The binder covers a largely helical face of an acylphosphatase from Comamonadaceae, where exposed hydrophobic side chains give way to polar and acidic ones beside a strand. Every structure and outcome here is computed, and none rests on a measurement.

The target sequence: MDQRDETALQTRLVRVRGRVQGVGYRYACVQQARALGITGWVRNRADDSVEAMLQGNPIQLASMCQWMEHDVPAARVERIDVDEVRPPPPRLDRFEQRPSE

The starting antibody Fv, numbered sequentially along each chain: VH: EVQLVQSGAEVKKPGASVKVSCKASGYEFIVFPLHWVRQAPGQGLEWIGGIRPVTGTPKYRQKFQGRVTMTADTSTSTVYMELSSLRSEDTAVYYCAREDLDDEGLRFTNGFHVWGQGTLVTVSS VL: DVQVTQSPSSLSASVGDRVTITCRSSQSTRSIYNRYLLSWYLHKPGKAPQLLIYEADSRASGVPDRFSGSGSGTDFTLTISSLQPEDFATYYCMQYYRGPNTFGQGTKVEIK

Structure prediction before any mutation:
Amino acid sequence: MDQRDETALQTRLVRVRGRVQGVGYRYACVQQARALGITGWVRNRADDSVEAMLQGNPIQLASMCQWMEHDVPAARVERIDVDEVRPPPPRLDRFEQRPSE
Amino acid sequence: EVQLVQSGAEVKKPGASVKVSCKASGYEFIVFPLHWVRQAPGQGLEWIGGIRPVTGTPKYRQKFQGRVTMTADTSTSTVYMELSSLRSEDTAVYYCAREDLDDEGLRFTNGFHVWGQGTLVTVSS
Amino acid sequence: DVQVTQSPSSLSASVGDRVTITCRSSQSTRSIYNRYLLSWYLHKPGKAPQLLIYEADSRASGVPDRFSGSGSGTDFTLTISSLQPEDFATYYCMQYYRGPNTFGQGTKVEIK
């Protein structure tokens, strides 16, 4: 386990646009995030985007963001925005889909 | 120290298969993508495919689709590339390479900084 | 699939020369960090390739500052500001596009 000071855990809010709803994007995100050890959530938004909150160490989050950009089956990502969340929200203990908003 | 150590040279006949290993050490194996690149004699570098060890999910250049299989064994930190239905034009040095992070360690760059030593595969009648 | 063409295919140069190599691809992409996914490698016989430049213009760790990358869109350039004896090698660009990575055909830099 990689032990670092207050930079060992980050939270990123991700918004993904393109052909990303109705293609299994959220399900794929749950499987990938759990495999990487990332906690947080993913949901559809009314503007046809997918939104995710990702908690993990910087290397885990780098891996997840690259995968979300390039490697989600059946999706065509046209734009992805990534922001670090400060102050970080409460730490979650798993990664789940949340209701659409 | 980050290292990739590959299996030794192979001599194969046309129609056979070869399986090359790439053992990783010195870093968190499951979170770094690994790639395979080859160079045939007198030719340039050719990307074959890559794999995300965390899920064992591969991607392949279309030319190799159906003949190449990449797998990852997280218990031994080893990636394998198997190439089937070998032809003489598959004679090459095969490299594994690790995709690297930027200088600040915050994003993957699609640049391959760490390479294995290479494995010569010779396909001859 | 992306087509990636380097220019020239080979060149002869002397120590101290400024060398430029170009890479043109039929498609390119920017990452979410607004970086071109184009990298440059040096390759000598019997050795593994060595990363020089990532994301079109970022020098990899340990690479001398005589190496620089530039370009945008589908047209990219590697520059060696003052060629050294150890720089005689074959140089490759690599372009990521929608899954696969594609190397250019290579540029061989030979001693005059």

At the start, heavy-chain V31, F32 and L101 gather around target I59, and heavy-chain F108 lies along the same helix. Heavy-chain R52 and E99 hydrogen-bond to target Q66, while heavy-chain R52 and K59 form salt bridges with target D71. Light-chain I32 and Y96 meet target E69 and H70, respectively.

Owing to heavy-chain R52N/L101Y, the complex is predicted to weaken sharply. In the starting design, R52 in CDR-H2 engages target Q66, W67 and D71, and L101 in CDR-H3 rests on target I59. Asparagine lacks arginine's reach and charge, and tyrosine needs more room than leucine. The mutant cannot be placed reliably on the target, so its contacts are unknown, and either swap could be responsible.

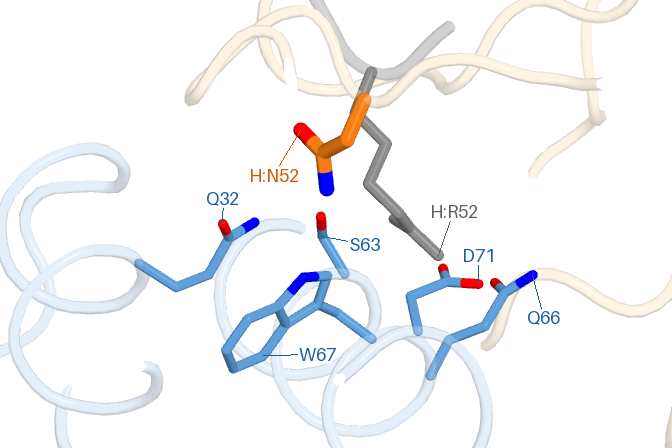
Heavy-chain R52N near target Q66, W67 and D71, with the old side chain gray, the new one orange and target residues blue. Throughout, dashed lines are the polar contacts of just the one model drawn; a bond that most other predictions lack is treated as absent in the text.

As for light-chain S31G/L37E, the binder ends up with worse predicted binding. These CDR-L1 positions originally just graze target E69 and H70. Glycine makes no lasting contact, and the new glutamate sits near target E69, where like charges plausibly repel. The pose shifts, and light-chain I32 loses its backbone hydrogen bond to E69, though added flexibility from glycine may also contribute.

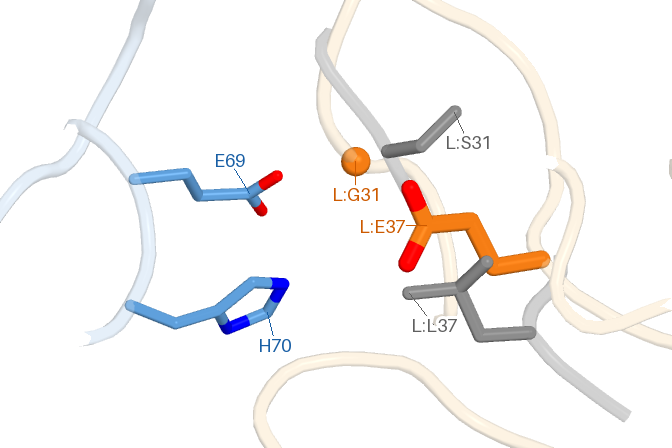
Light-chain S31G/L37E beside target E69 and H70.

Binding by the light-chain I32K mutant is predicted to fall far behind that of the incumbent, still the starting design. I32 lies against target E69 and I80 and hydrogen-bonds to E69 through its backbone. Lysine might seem a good partner for that glutamate, but no dependable pose emerges. The position probably needs compact, nonpolar packing that a long charged side chain cannot supply.

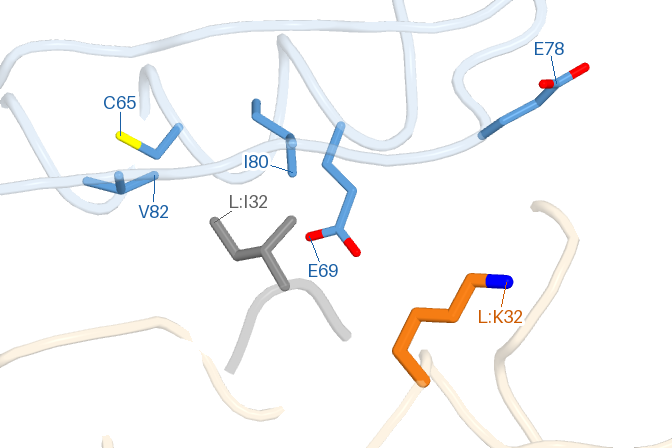
Light-chain I32K laid onto the earlier design's pose, with target E69, E78 and I80.

Owing to heavy-chain V31A, the modelled complex strengthens. Valine in CDR-H1 presses on target I59, whereas alanine only brushes I59 and S63, and heavy-chain L101 also comes away from I59. These reduced contacts do not explain the gain. The mutant becomes the incumbent.

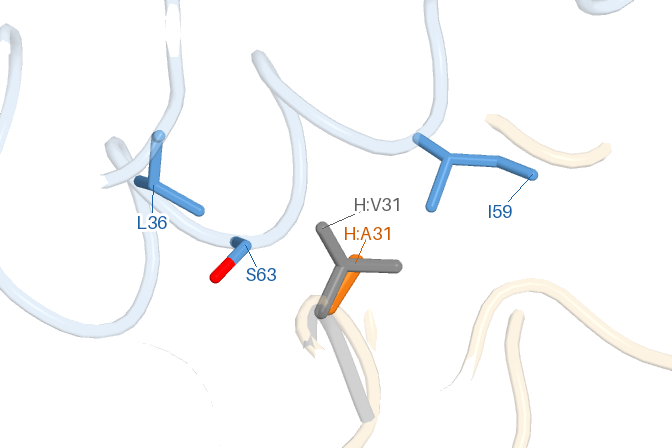
Heavy-chain V31A beside target L36, I59 and S63.

As for heavy-chain P33Y/E99H, the binder is expected to end up binding far worse. Tyrosine in CDR-H1 gains a hydrogen bond to target D71, but histidine in CDR-H3 gives up the one E99 makes to target Q66. Heavy-chain R52 also trades its bonds to target Q66 and D71 for bonds to S63. Disruption of this polar network is a likely cost, though neither swap can be singled out.

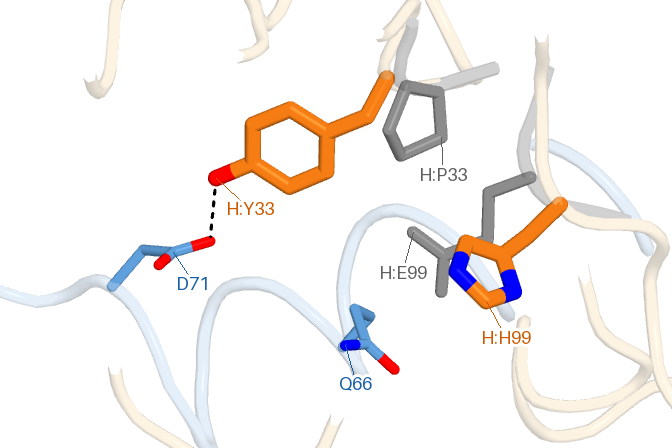
Heavy-chain P33Y/E99H with target Q66 and D71.

Predicted binding by the heavy-chain R52L mutant trails the incumbent's by a wide margin. Arginine hydrogen-bonds to target Q66, lies against W67 and pairs with D71, while leucine merely skims target Q32 and S63. Backbone hydrogen bonds from heavy-chain L106 to target R12 and from light-chain I32 to target E69 also disappear. This lone swap suggests that the site depends on arginine's length and charged tip.

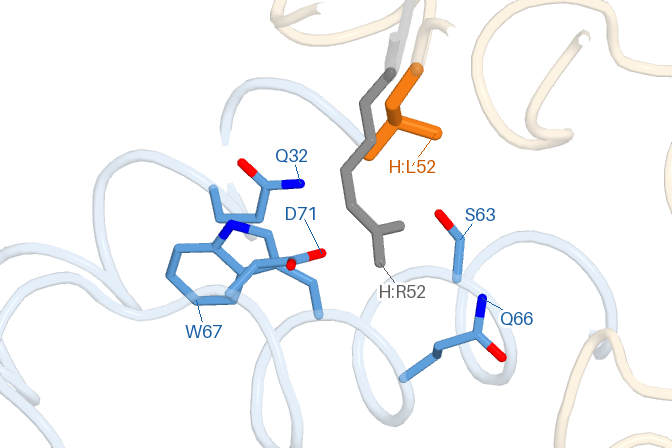
Heavy-chain R52L among target Q32, S63, Q66, W67 and D71.

With light-chain I32V, the complex is predicted to hold about as well as before. Valine preserves the backbone hydrogen bond to target E69 and the packing against E69 and I80. Unlike lysine, it is branched and nonpolar, which appears sufficient here. The incumbent keeps isoleucine.

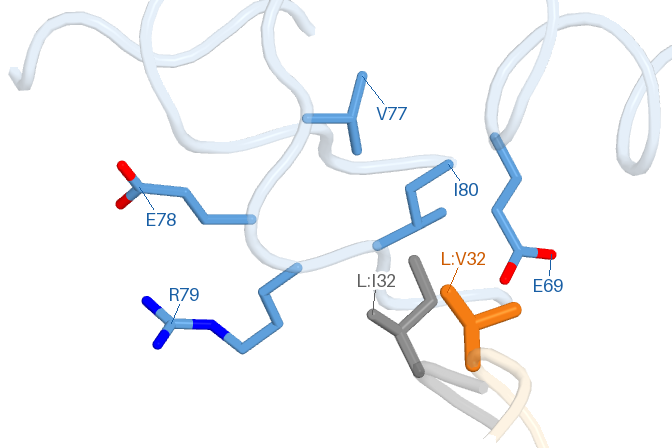
Light-chain I32V beside target E69 and V77 through I80.

As for heavy-chain E28Q/D103V/L106W with light-chain Y33S, the binder ends up with better predicted binding. Heavy-chain Q28 turns a glancing contact into a hydrogen bond with target N57 and packing against I59. In CDR-H3, W106 keeps the backbone bond to target R12 and spreads its broad ring over R12, V82 and E84, while V103, like the aspartate it replaces, has no stable contact.

Light-chain S33 bonds to target E69 through both backbone and side chain, where tyrosine only skims target C65 and V82. Light-chain R35 gains a salt bridge to E69, and light-chain I32 exchanges its E69 bond and I80 contact for packing on target V77 and E78. Several of these changes could help, so credit stays with the group. All four swaps enter the incumbent.

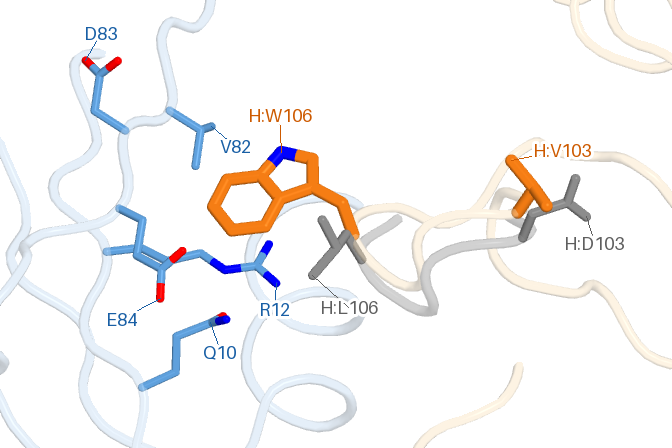
Heavy-chain D103V/L106W with target Q10, R12, V82 and E84.

Binding by the heavy-chain L34I/R52L mutant is computed to lag far behind that of the new incumbent. Heavy-chain position 34 makes no sustained target contact with either side chain. Leucine at 52 again forfeits the interactions with target Q66, W67 and D71, and heavy-chain Q28 loses its bond to target N57. Given its earlier effect alone, R52L is the likely cause.

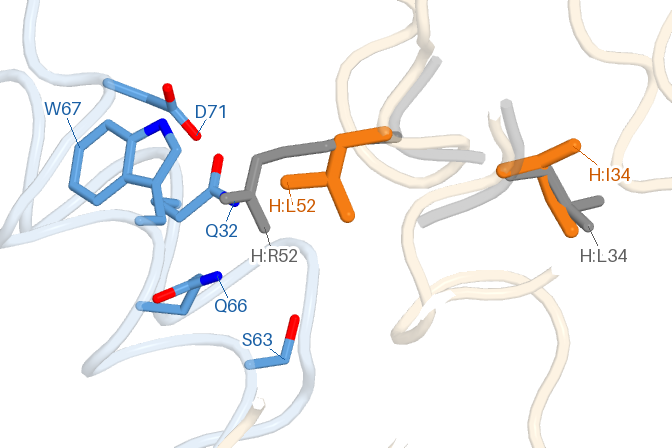
Heavy-chain L34I/R52L with target Q66, W67 and D71.

Owing to heavy-chain R52L alone, the modelled complex weakens greatly in this background too. Leucine comes only into faint contact with target Q32, S63 and W67, and its side chain can form neither a hydrogen bond nor a salt bridge. No contact is lost elsewhere, which points to arginine's own interactions as the missing support.

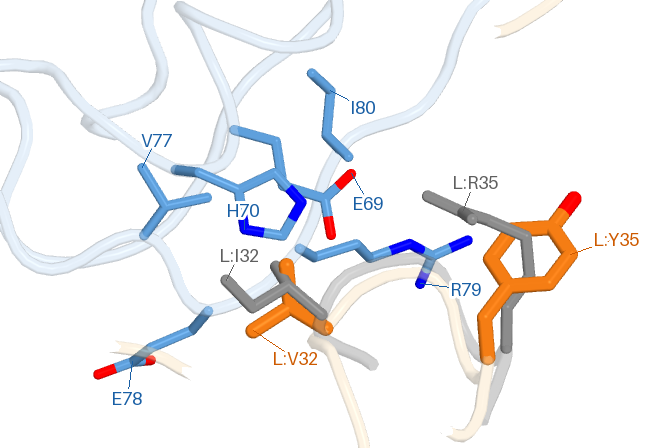
Light-chain I32V/R35Y with target E69, H70 and V77 through I80.

Between those two leucine mutants in the order of testing comes heavy-chain F108I with light-chain I32V/R35Y/R98K, for which the binder is predicted to bind about as well as the incumbent. Heavy-chain I108 covers target A62, S63 and Q66 as phenylalanine does, so an aromatic ring seems unnecessary, and light-chain V32 retains isoleucine's contacts. Light-chain Y35 drops the salt bridge to target E69, while K98 in CDR-L3 eases a close approach to the like-charged target R76. These effects may cancel, and none of the swaps is kept. The lone heavy-chain R52L swap is therefore made on the same incumbent, and is also discarded.

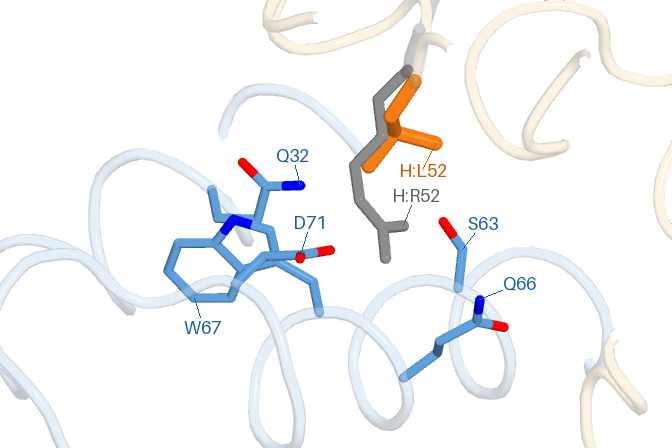
Heavy-chain R52L beside target Q32, S63, W67 and D71.

Predicted binding by the heavy-chain R52T mutant trails that of the incumbent. Threonine is polar but short, and only grazes target S63, leaving arginine's partners Q66, W67 and D71 out of reach. Heavy-chain T55 gains a hydrogen bond to target Q32, and heavy-chain W106 settles against target Q10. These additions may explain why the loss is milder than with leucine.

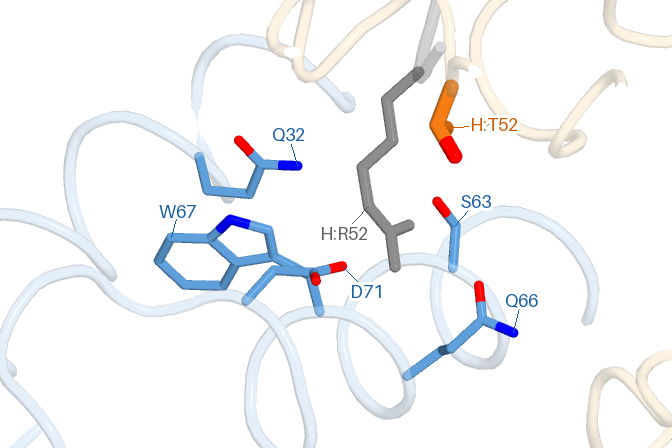
Heavy-chain R52T among target Q32, S63, Q66, W67 and D71.

With light-chain S31W, the computed complex stays about as stable as before. Serine hardly reaches target E69, whereas tryptophan packs against and hydrogen-bonds to both E69 and H70. Light-chain I32 also regains target I80. However, hydrogen bonds from light-chain S33 to target E69 and from heavy-chain Q28 to target N57 are lost, perhaps offsetting the gains. Serine stays.

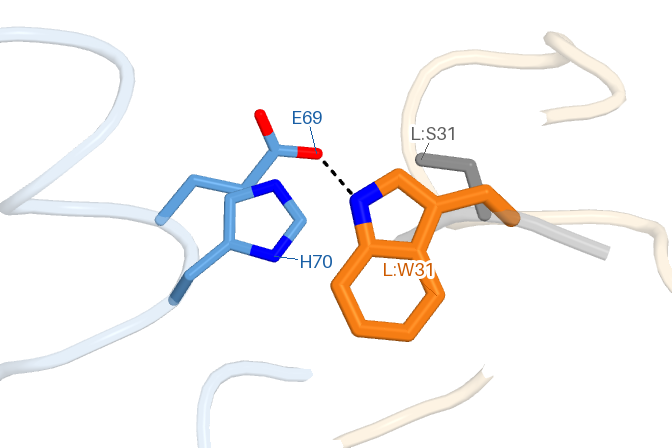
Light-chain S31W beside target E69 and H70.

As for heavy-chain D100H with light-chain I32V, the binder is predicted to end up binding better. Heavy-chain position 100 has no persistent target contact before or after, and valine keeps isoleucine's partners. The differences lie elsewhere in CDR-H3: heavy-chain L101 returns to target I59, and the ring of heavy-chain W106 leaves target R12, V82 and E84 and gains E6 and P58. Histidine may reshape the loop, since I32V alone is neutral in an earlier background, but D100H is never tested by itself. Both swaps join the incumbent.

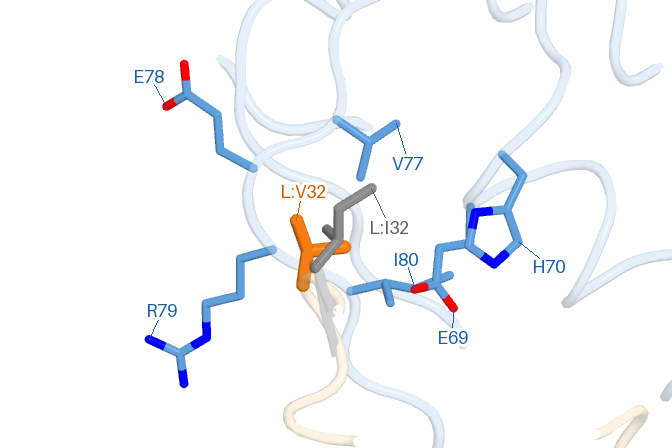
Light-chain I32V with target E69, V77, E78 and R79.

Binding by the mutant combining heavy-chain W106S with light-chain S31L/S33Y/R98G is expected to fall short of the incumbent's. Heavy-chain S106 retains the backbone bond to target R12 but loses tryptophan's spread over target Q3, R4, E6, P58 and I59. Light-chain Y33 trades a hydrogen bond with target E69 for packing on I80, and light-chain L31 remains peripheral. Light-chain G98 removes a possible repulsion from target R76, but also the packing there and a bond to the backbone of target V77. Any of these losses could matter.

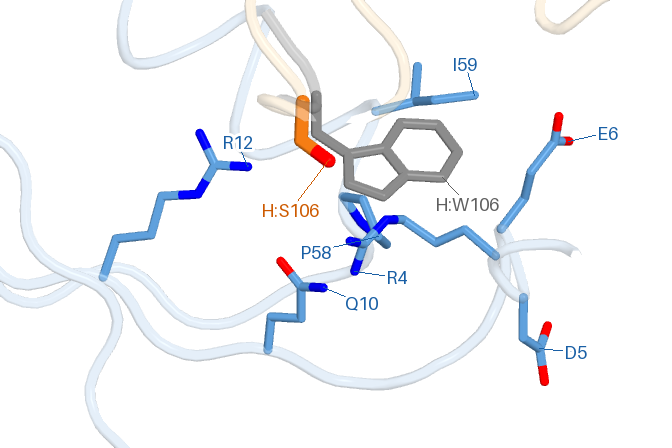
Heavy-chain W106S among target R4, E6, R12, P58 and I59.

Owing to heavy-chain P33A/V54I/K59F with light-chain Y96E, the complex is predicted to weaken severely. Heavy-chain F59 cannot keep lysine's salt bridge to target D71, and light-chain E96 all but loses tyrosine's contact with target H70. Heavy-chain I54 still covers target A35 and L36, while heavy-chain A33 sheds only a faint contact. Heavy-chain F32 and R52 also slip off target I59 and W67, respectively. Removing a positive charge and adding a negative one near an acidic patch is a plausible cause.

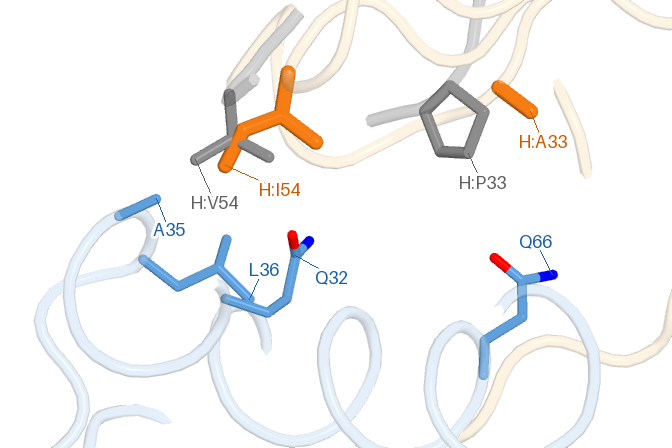
Heavy-chain P33A/V54I with target Q32, A35, L36 and Q66.

As for heavy-chain T55H, the binder ends up with much the same predicted affinity. Threonine in CDR-H2 sits at the fringe of target Q32 and A35, whereas histidine leans on Q32 and bonds through its backbone to target W67. Light-chain Y96 gains a hydrogen bond to target H70, but heavy-chain V54 loses target L36 and heavy-chain Q28 its bond to target N57. The exchange appears even, and the incumbent stands.

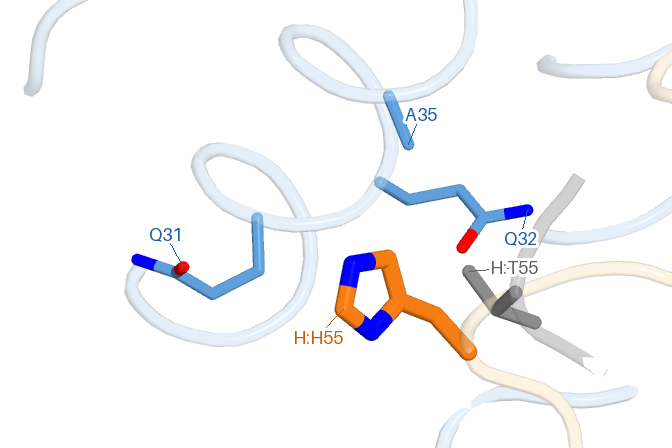
Heavy-chain T55H beside target Q31, Q32 and A35.

Modelled binding by the heavy-chain A31L mutant resembles that of the incumbent. Alanine's backbone now hydrogen-bonds to target S63. Leucine instead rests against target I59 and Q60, while heavy-chain Q28 loses its hold on target N57 and I59. Because leucine is tolerated, small size alone cannot explain alanine's earlier advantage over valine. Alanine is retained.

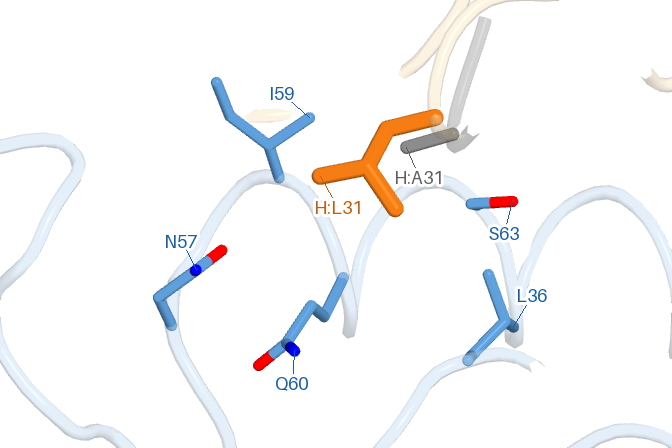
Heavy-chain A31L near target N57, I59, Q60 and S63.

The best design carries heavy-chain E28Q/V31A/D100H/D103V/L106W and light-chain I32V/Y33S, and is predicted to bind far better than the start.

Its sequence: VH: EVQLVQSGAEVKKPGASVKVSCKASGYQFIAFPLHWVRQAPGQGLEWIGGIRPVTGTPKYRQKFQGRVTMTADTSTSTVYMELSSLRSEDTAVYYCAREHLDVEGWRFTNGFHVWGQGTLVTVSS VL: DVQVTQSPSSLSASVGDRVTITCRSSQSTRSVSNRYLLSWYLHKPGKAPQLLIYEADSRASGVPDRFSGSGSGTDFTLTISSLQPEDFATYYCMQYYRGPNTFGQGTKVEIK

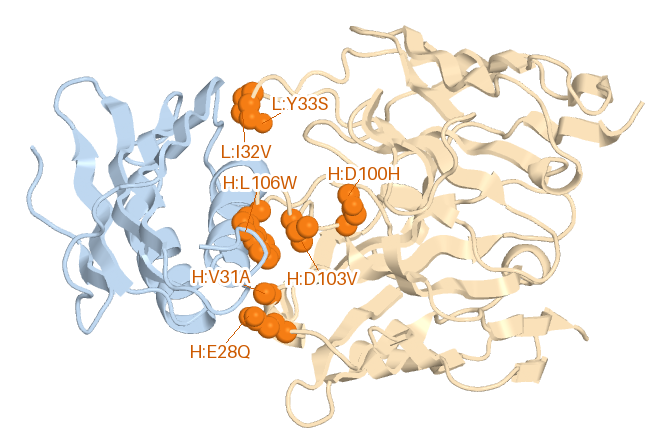
The whole final complex, with the target pale blue, the binder pale orange and side chains that differ from the start as orange spheres.

The predictions most clearly favor arginine at heavy-chain 52, where it spans target Q66, W67 and D71. They also favor keeping heavy-chain E99 and K59 as partners for that polar patch and light-chain Y96 against target H70, although this evidence comes from combined swaps. Around target E69, the preferred arrangement is a branched nonpolar residue, isoleucine or valine, at light-chain 32 and probably a small hydrogen-bonding serine at light-chain 33.

Toward target I59, the favored design has alanine at heavy-chain 31, where leucine does about as well, and nonpolar cover from heavy-chain F32, L101 and F108. Glutamine at heavy-chain 28 and a broad tryptophan at heavy-chain 106 accompany better predicted binding, though neither is isolated. The swaps to avoid are those that shorten heavy-chain R52 or disturb its network, put lysine at light-chain 32, or bring acidic side chains toward target E69 and D71. Extra bulk at the rim brings no predicted benefit when its new contacts displace existing ones.